The binder covers a surface of the Burkholderia TonB C-terminal domain-containing protein made up of a long loop, the strands beside it and the tail of the chain. Structures and outcomes here are all computed, so statements about binding describe the quality of a predicted interface and rest on no experiment.

Target sequence: MPAATAGERPDDTTPHAMPDAGQTRVESPVSAAPAQPRFVAHPECALVTPDYPPQSLRTGEHGTALVELETDAAGRVIAARVVTGSGYPRLDAAAREAALASRCAPYLENGVRSPMRARVPITFNLDE

Starting antibody Fv: VH: QITLKESGPTLVKPTQTLTLTCTVSGFSVSRYAVHWIRQPPGKALEWLGVIYYIDYKNYNAAFMSRLTITKDNSKNQVVLTMNNMDPVDTATYYCARTGGGGLLLAYWGQGTLVTVSS VL: DIQMTQSPSSLSASVGDRVTITCKASQDISNRLAWYQQKPGKAPKLLIYDTSTRYTGVPDRFSGSGYGTDFTFTISSLQPEDIATYFCQQTRITPLTFGQGTKLEIK

HC and LC mark residues of the binder's heavy and light chains, each numbered sequentially rather than by an antibody scheme; unmarked residues belong to the target. Each mutant is made from and compared with the current lead, initially the starting design.

What does HC Tyr32→Asp / HC Gly102→Ser / LC Arg92→Asn do? This mutant is predicted to bind worse and is dropped. In the current lead, HC Tyr32 in CDR-H1 rests against Asn125, HC Gly102 in CDR-H3 grazes Thr49 and Thr123, and LC Arg92 in CDR-L3 lies against Val48 while pairing backbones with Thr49. The mutant cannot be placed reliably on the target, so its contacts offer no explanation.

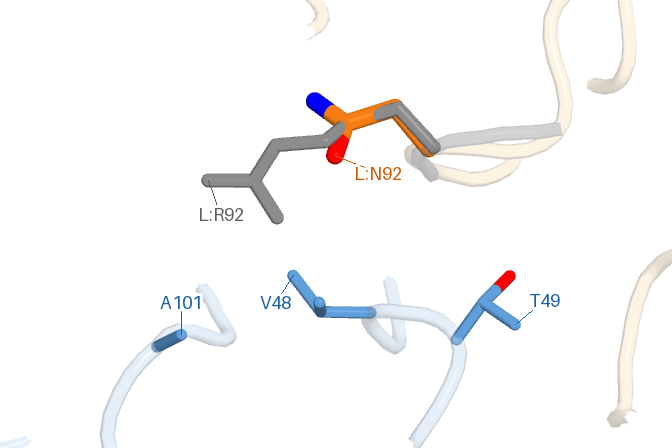
LC Arg92→Asn is overlaid on the earlier pose near Val48 and Thr49, with the old side chain gray, the new one orange and target residues blue. These views use one predicted model apiece and draw its polar contacts as dashes; some don't hold up in repeat predictions, and the text doesn't count them.

How does HC Ile54→Leu / HC Asn58→Asp / LC Thr91→Ala fare? It is a poorer predicted binder and is set aside. Originally, HC Ile54 in CDR-H2 meets Leu66 and Pro121, HC Asn58 hydrogen-bonds to the Cys45 backbone, and the LC Thr91 backbone bonds to Thr49. Aspartate lacks asparagine's donor group, which might matter, but without a dependable pose no single mutation can be blamed.

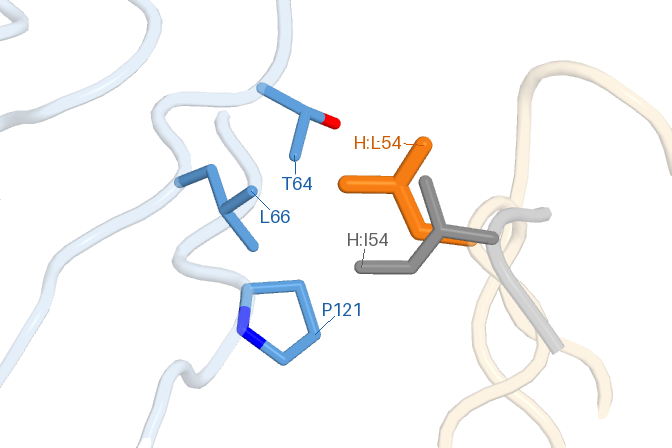
HC Ile54→Leu is overlaid on the earlier pose beside Thr64, Leu66 and Pro121.

What follows from HC Gly101→Met in CDR-H3? Predicted binding is about the same, and glycine stays. A backbone hydrogen bond with Asn125 gives way to packing against the target's Tyr52. HC Thr98 also loses its bond to Asn125, while HC Tyr32 and HC Arg97 gain polar contacts with Glu128, suggesting an even trade.

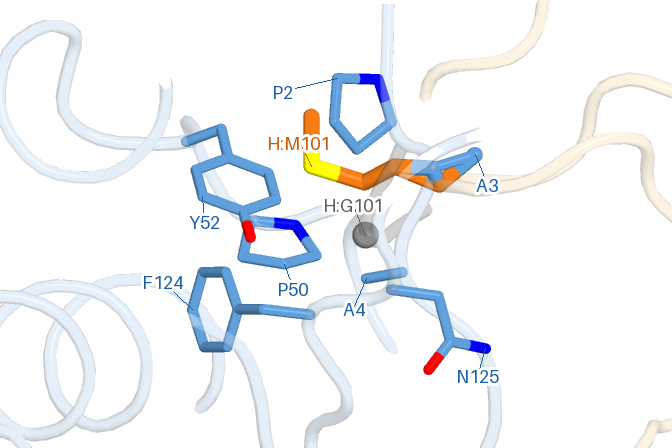
HC Gly101→Met is shown with target residues including Pro50, Tyr52 and Asn125.

And HC Gly101→Asn / HC Leu103→Trp / LC Arg32→Asn? The combination is predicted to bind worse and is not kept. In the current lead, HC Gly101 bonds to Asn125, HC Leu103 skims Leu47 and Thr49, and LC Arg32 in CDR-L1 bonds to the Pro50 backbone and forms a salt bridge with Asp51. Losing that charge or adding bulky tryptophan could be costly, but the new pose is too uncertain to tell.

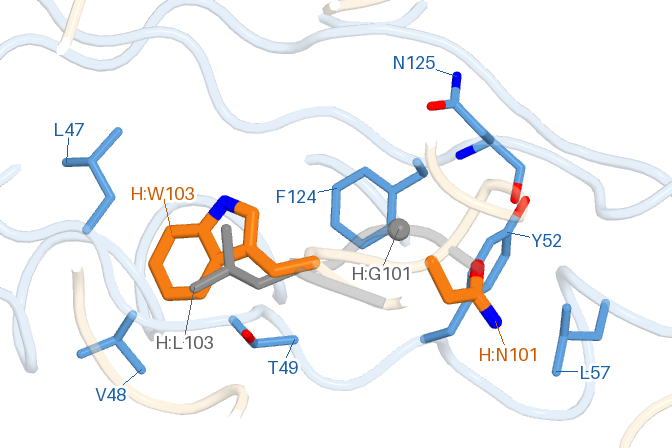
HC Gly101→Asn / HC Leu103→Trp is overlaid on the earlier pose near the target's Leu47, Thr49, Tyr52 and Asn125.

What happens with HC Leu103→Tyr? The mutant is a far better predicted binder and becomes the current lead. Where leucine only brushes the long loop, this CDR-H3 tyrosine hydrogen-bonds to the Leu47 backbone. Its longer reach and polar tip probably suit the loop's exposed main chain.

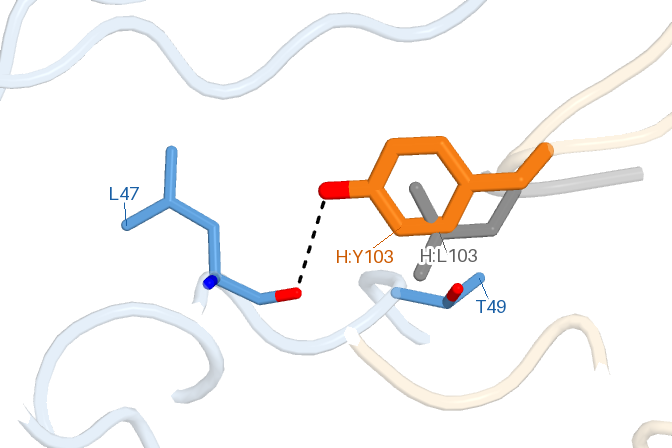
HC Leu103→Tyr is shown with Leu47 and Thr49.

How does HC Tyr52→Lys / HC Tyr53→Val / HC Tyr56→Phe, all in CDR-H2, compare? It is predicted to bind far better, and all three mutations join HC Tyr103 in the current lead. HC Lys52 replaces ring packing on Pro121 with a hydrogen bond to that residue's backbone. HC Val53 sits against Pro121, whereas the tyrosine it replaces meets Thr64, and HC Phe56 keeps the hydrophobic contacts with Pro43, Leu47, Val120 and Pro121.

Elsewhere, HC Arg97 gains a salt bridge with Asp127, HC Asn58 settles against Leu47, and HC Thr98 releases Asn125. HC Tyr103 exchanges its Leu47 bond for packing on Thr49, so its value may extend beyond that bond. Pairing a donor for proline's carbonyl with a nonpolar group for its ring plausibly helps, though the mutations' separate contributions are unknown.

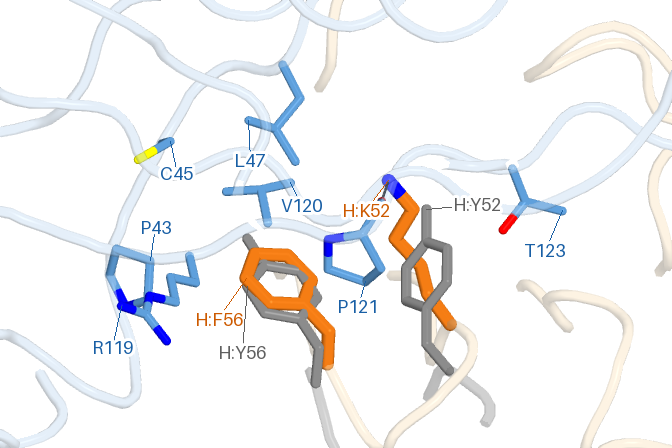
HC Tyr52→Lys / HC Tyr56→Phe is shown with target residues including Pro43, Leu47, Val120 and Pro121.

What is the effect of HC Gly99→Val in CDR-H3? Predicted binding hardly changes, so the current lead stands. Valine makes fuller contact with Asp127 than glycine does, and HC Tyr103 regains its Leu47 bond. Losses, including the HC Arg97 salt bridge and the bond from LC Thr91 to Thr49, appear to offset the gains.

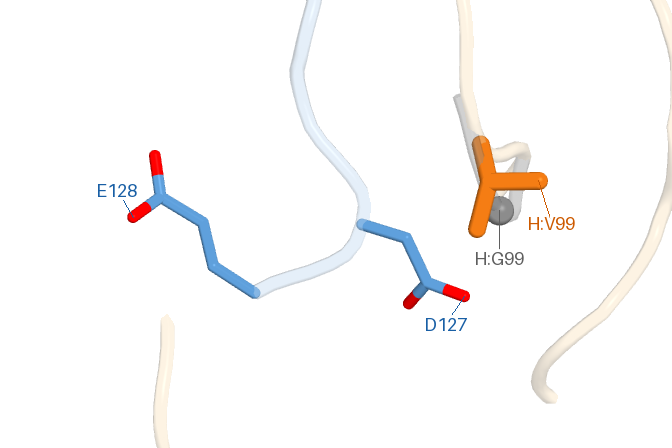
HC Gly99→Val is shown with Asp127 and Glu128.

What comes of HC Phe56→Thr / HC Asn58→Arg / HC Thr98→Asn? The result is a far poorer predicted binder, which is discarded. In the current lead, HC Phe56 spans the hydrophobic patch between loop and strand, HC Asn58 engages Cys45 and Leu47, and HC Thr98 has no lasting contact. Threonine may be too small for that patch, but the mutations come together and yield no trustworthy pose.

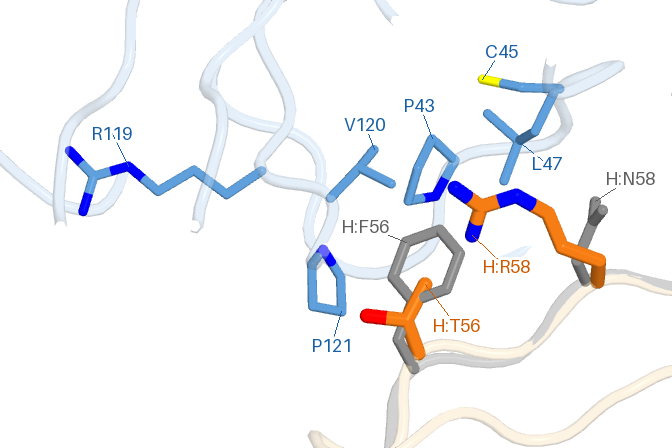
HC Phe56→Thr / HC Asn58→Arg is overlaid on the earlier pose near Pro43, Cys45, Leu47 and Pro121.

How about HC Lys52→Val / HC Val53→Met / HC Gly99→Arg? This mutant is predicted to bind far worse and goes no further. HC Val52 cannot make lysine's bond to Pro121 and instead meets Thr5 and Gly7. HC Met53 still contacts Pro121, and HC Arg99 forms a salt bridge with Asp127. However, the pose shifts, parting HC Ile54 from Pro121, HC Phe56 from Pro43 and HC Asn58 from Leu47. The loosened CDR-H2 probably outweighs the new charge pair.

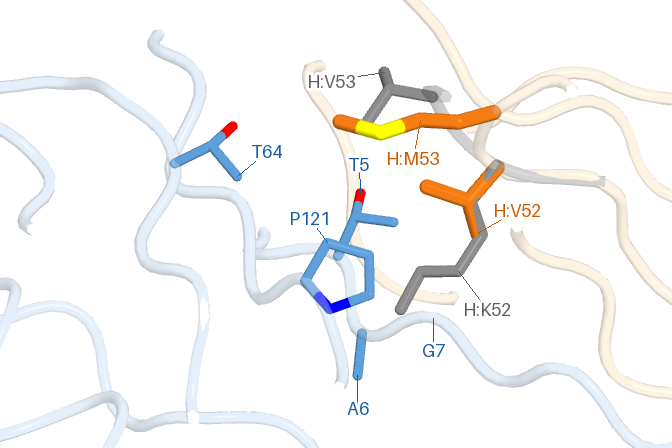
HC Lys52→Val / HC Val53→Met is shown near Thr5, Gly7, Thr64 and Pro121, with the old binder overlaid on the new pose.

What does HC Tyr32→Ser do? It gives a poorer predicted binder, so tyrosine remains. The short serine scarcely reaches Asn125, and the salt bridge between HC Arg97 and Asp127 disappears. The ring seems to help hold the target's tail in this setting.

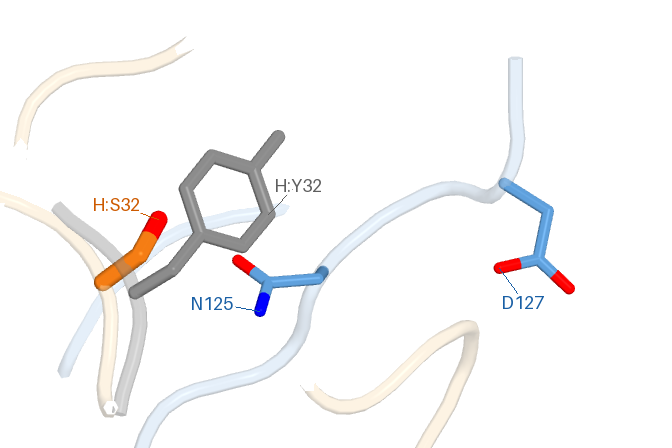
HC Tyr32→Ser is shown with Asn125 and Asp127.

How does HC Val53→Ser turn out? It is predicted to bind far worse, and valine is retained. Serine loses the packing on Pro121 and finds no stable partner, although LC Arg32 gains a bond to Thr49. This single mutation suggests that nonpolar contact with the proline ring matters greatly.

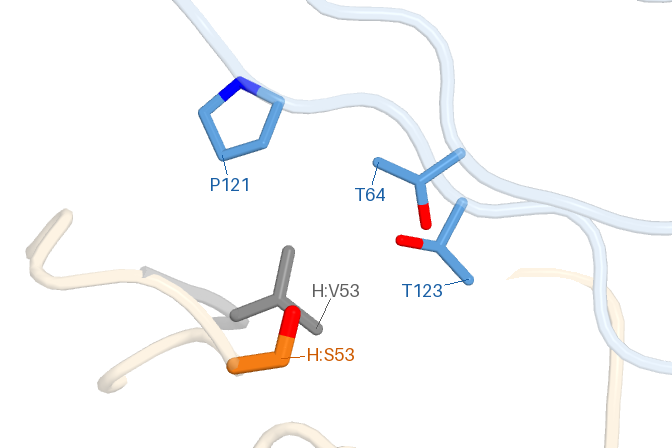
HC Val53→Ser is shown with Thr64, Pro121 and Thr123.

What happens with LC Arg92→Tyr? The mutant is a poorer predicted binder and is left behind. Tyrosine keeps the backbone pairing with Thr49 and leans on Val48, but the other bonds to Thr49 from this position and LC Thr91 vanish, as does the bond from HC Lys52 to Pro121. New bonds from HC Tyr32 and HC Tyr103 apparently fail to compensate.

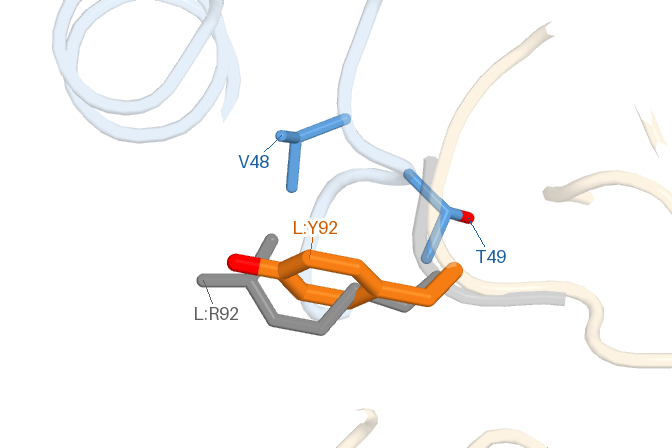
LC Arg92→Tyr is shown with Val48 and Thr49.

And HC Tyr32→Ser / HC Gly99→Val / LC Thr53→Asn? It is predicted to bind about as well as the current lead, which stays. HC Ser32 again has little hold on Asn125, HC Val99 presses against Asp127, and LC position 53 in CDR-L2 makes no consistent contact before or after. Valine's packing and a new backbone bond between HC Gly100 and Asn125 may make up for the missing ring, though the LC mutation could also contribute.

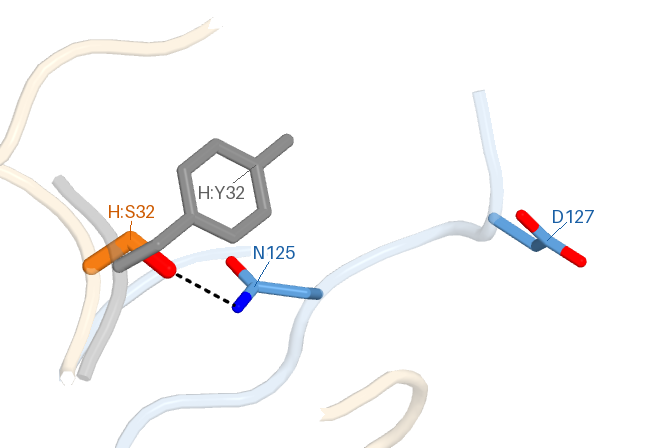
HC Tyr32→Ser is shown in this mutant beside Asn125 and Asp127.

What is the effect of HC Leu105→Phe? Predicted binding is essentially unchanged, and leucine is kept. Neither side chain at this CDR-H3 position steadily engages the target, which probably explains the result, even though HC Lys52 gains packing on Pro121.

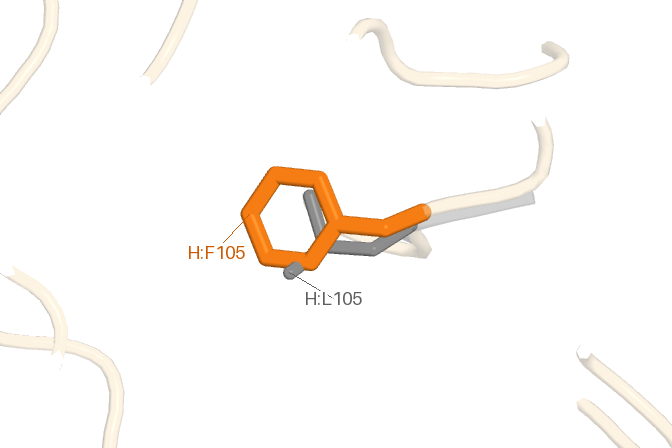
HC Leu105→Phe is shown with no target residue near enough to draw.

The best design overall carries HC Tyr52→Lys / HC Tyr53→Val / HC Tyr56→Phe / HC Leu103→Tyr. It is predicted to bind far better than the start, with a confidently modelled interface.

Final sequence: VH: QITLKESGPTLVKPTQTLTLTCTVSGFSVSRYAVHWIRQPPGKALEWLGVIKVIDFKNYNAAFMSRLTITKDNSKNQVVLTMNNMDPVDTATYYCARTGGGGYLLAYWGQGTLVTVSS VL: DIQMTQSPSSLSASVGDRVTITCKASQDISNRLAWYQQKPGKAPKLLIYDTSTRYTGVPDRFSGSGYGTDFTFTISSLQPEDIATYFCQQTRITPLTFGQGTKLEIK

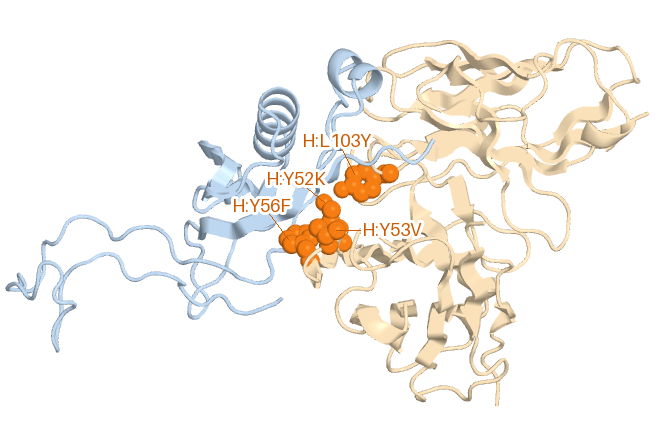
The final complex is shown with the target pale blue, the binder pale orange and side chains that differ from the start as orange spheres.

Against this target, the predictions favor a CDR-H2 fitted around Pro121: a donor such as HC Lys52 for its backbone, nonpolar HC Val53 and HC Ile54 against it, and aromatic HC Phe56 across the adjoining hydrophobic patch. Along the long loop, they favor tyrosine at HC position 103, alongside the retained HC Asn58 amide at Cys45, CDR-L3 backbone bonds to Leu47 and Thr49, and the positive LC Arg32 beside Asp51. At the tail, the HC Tyr32 ring and HC Arg97 charge contribute contacts that appear more exchangeable. The predictions argue against a small polar residue at HC position 53, tyrosine at LC position 92, and combinations that gain contacts at the edge while loosening the hold around Pro121.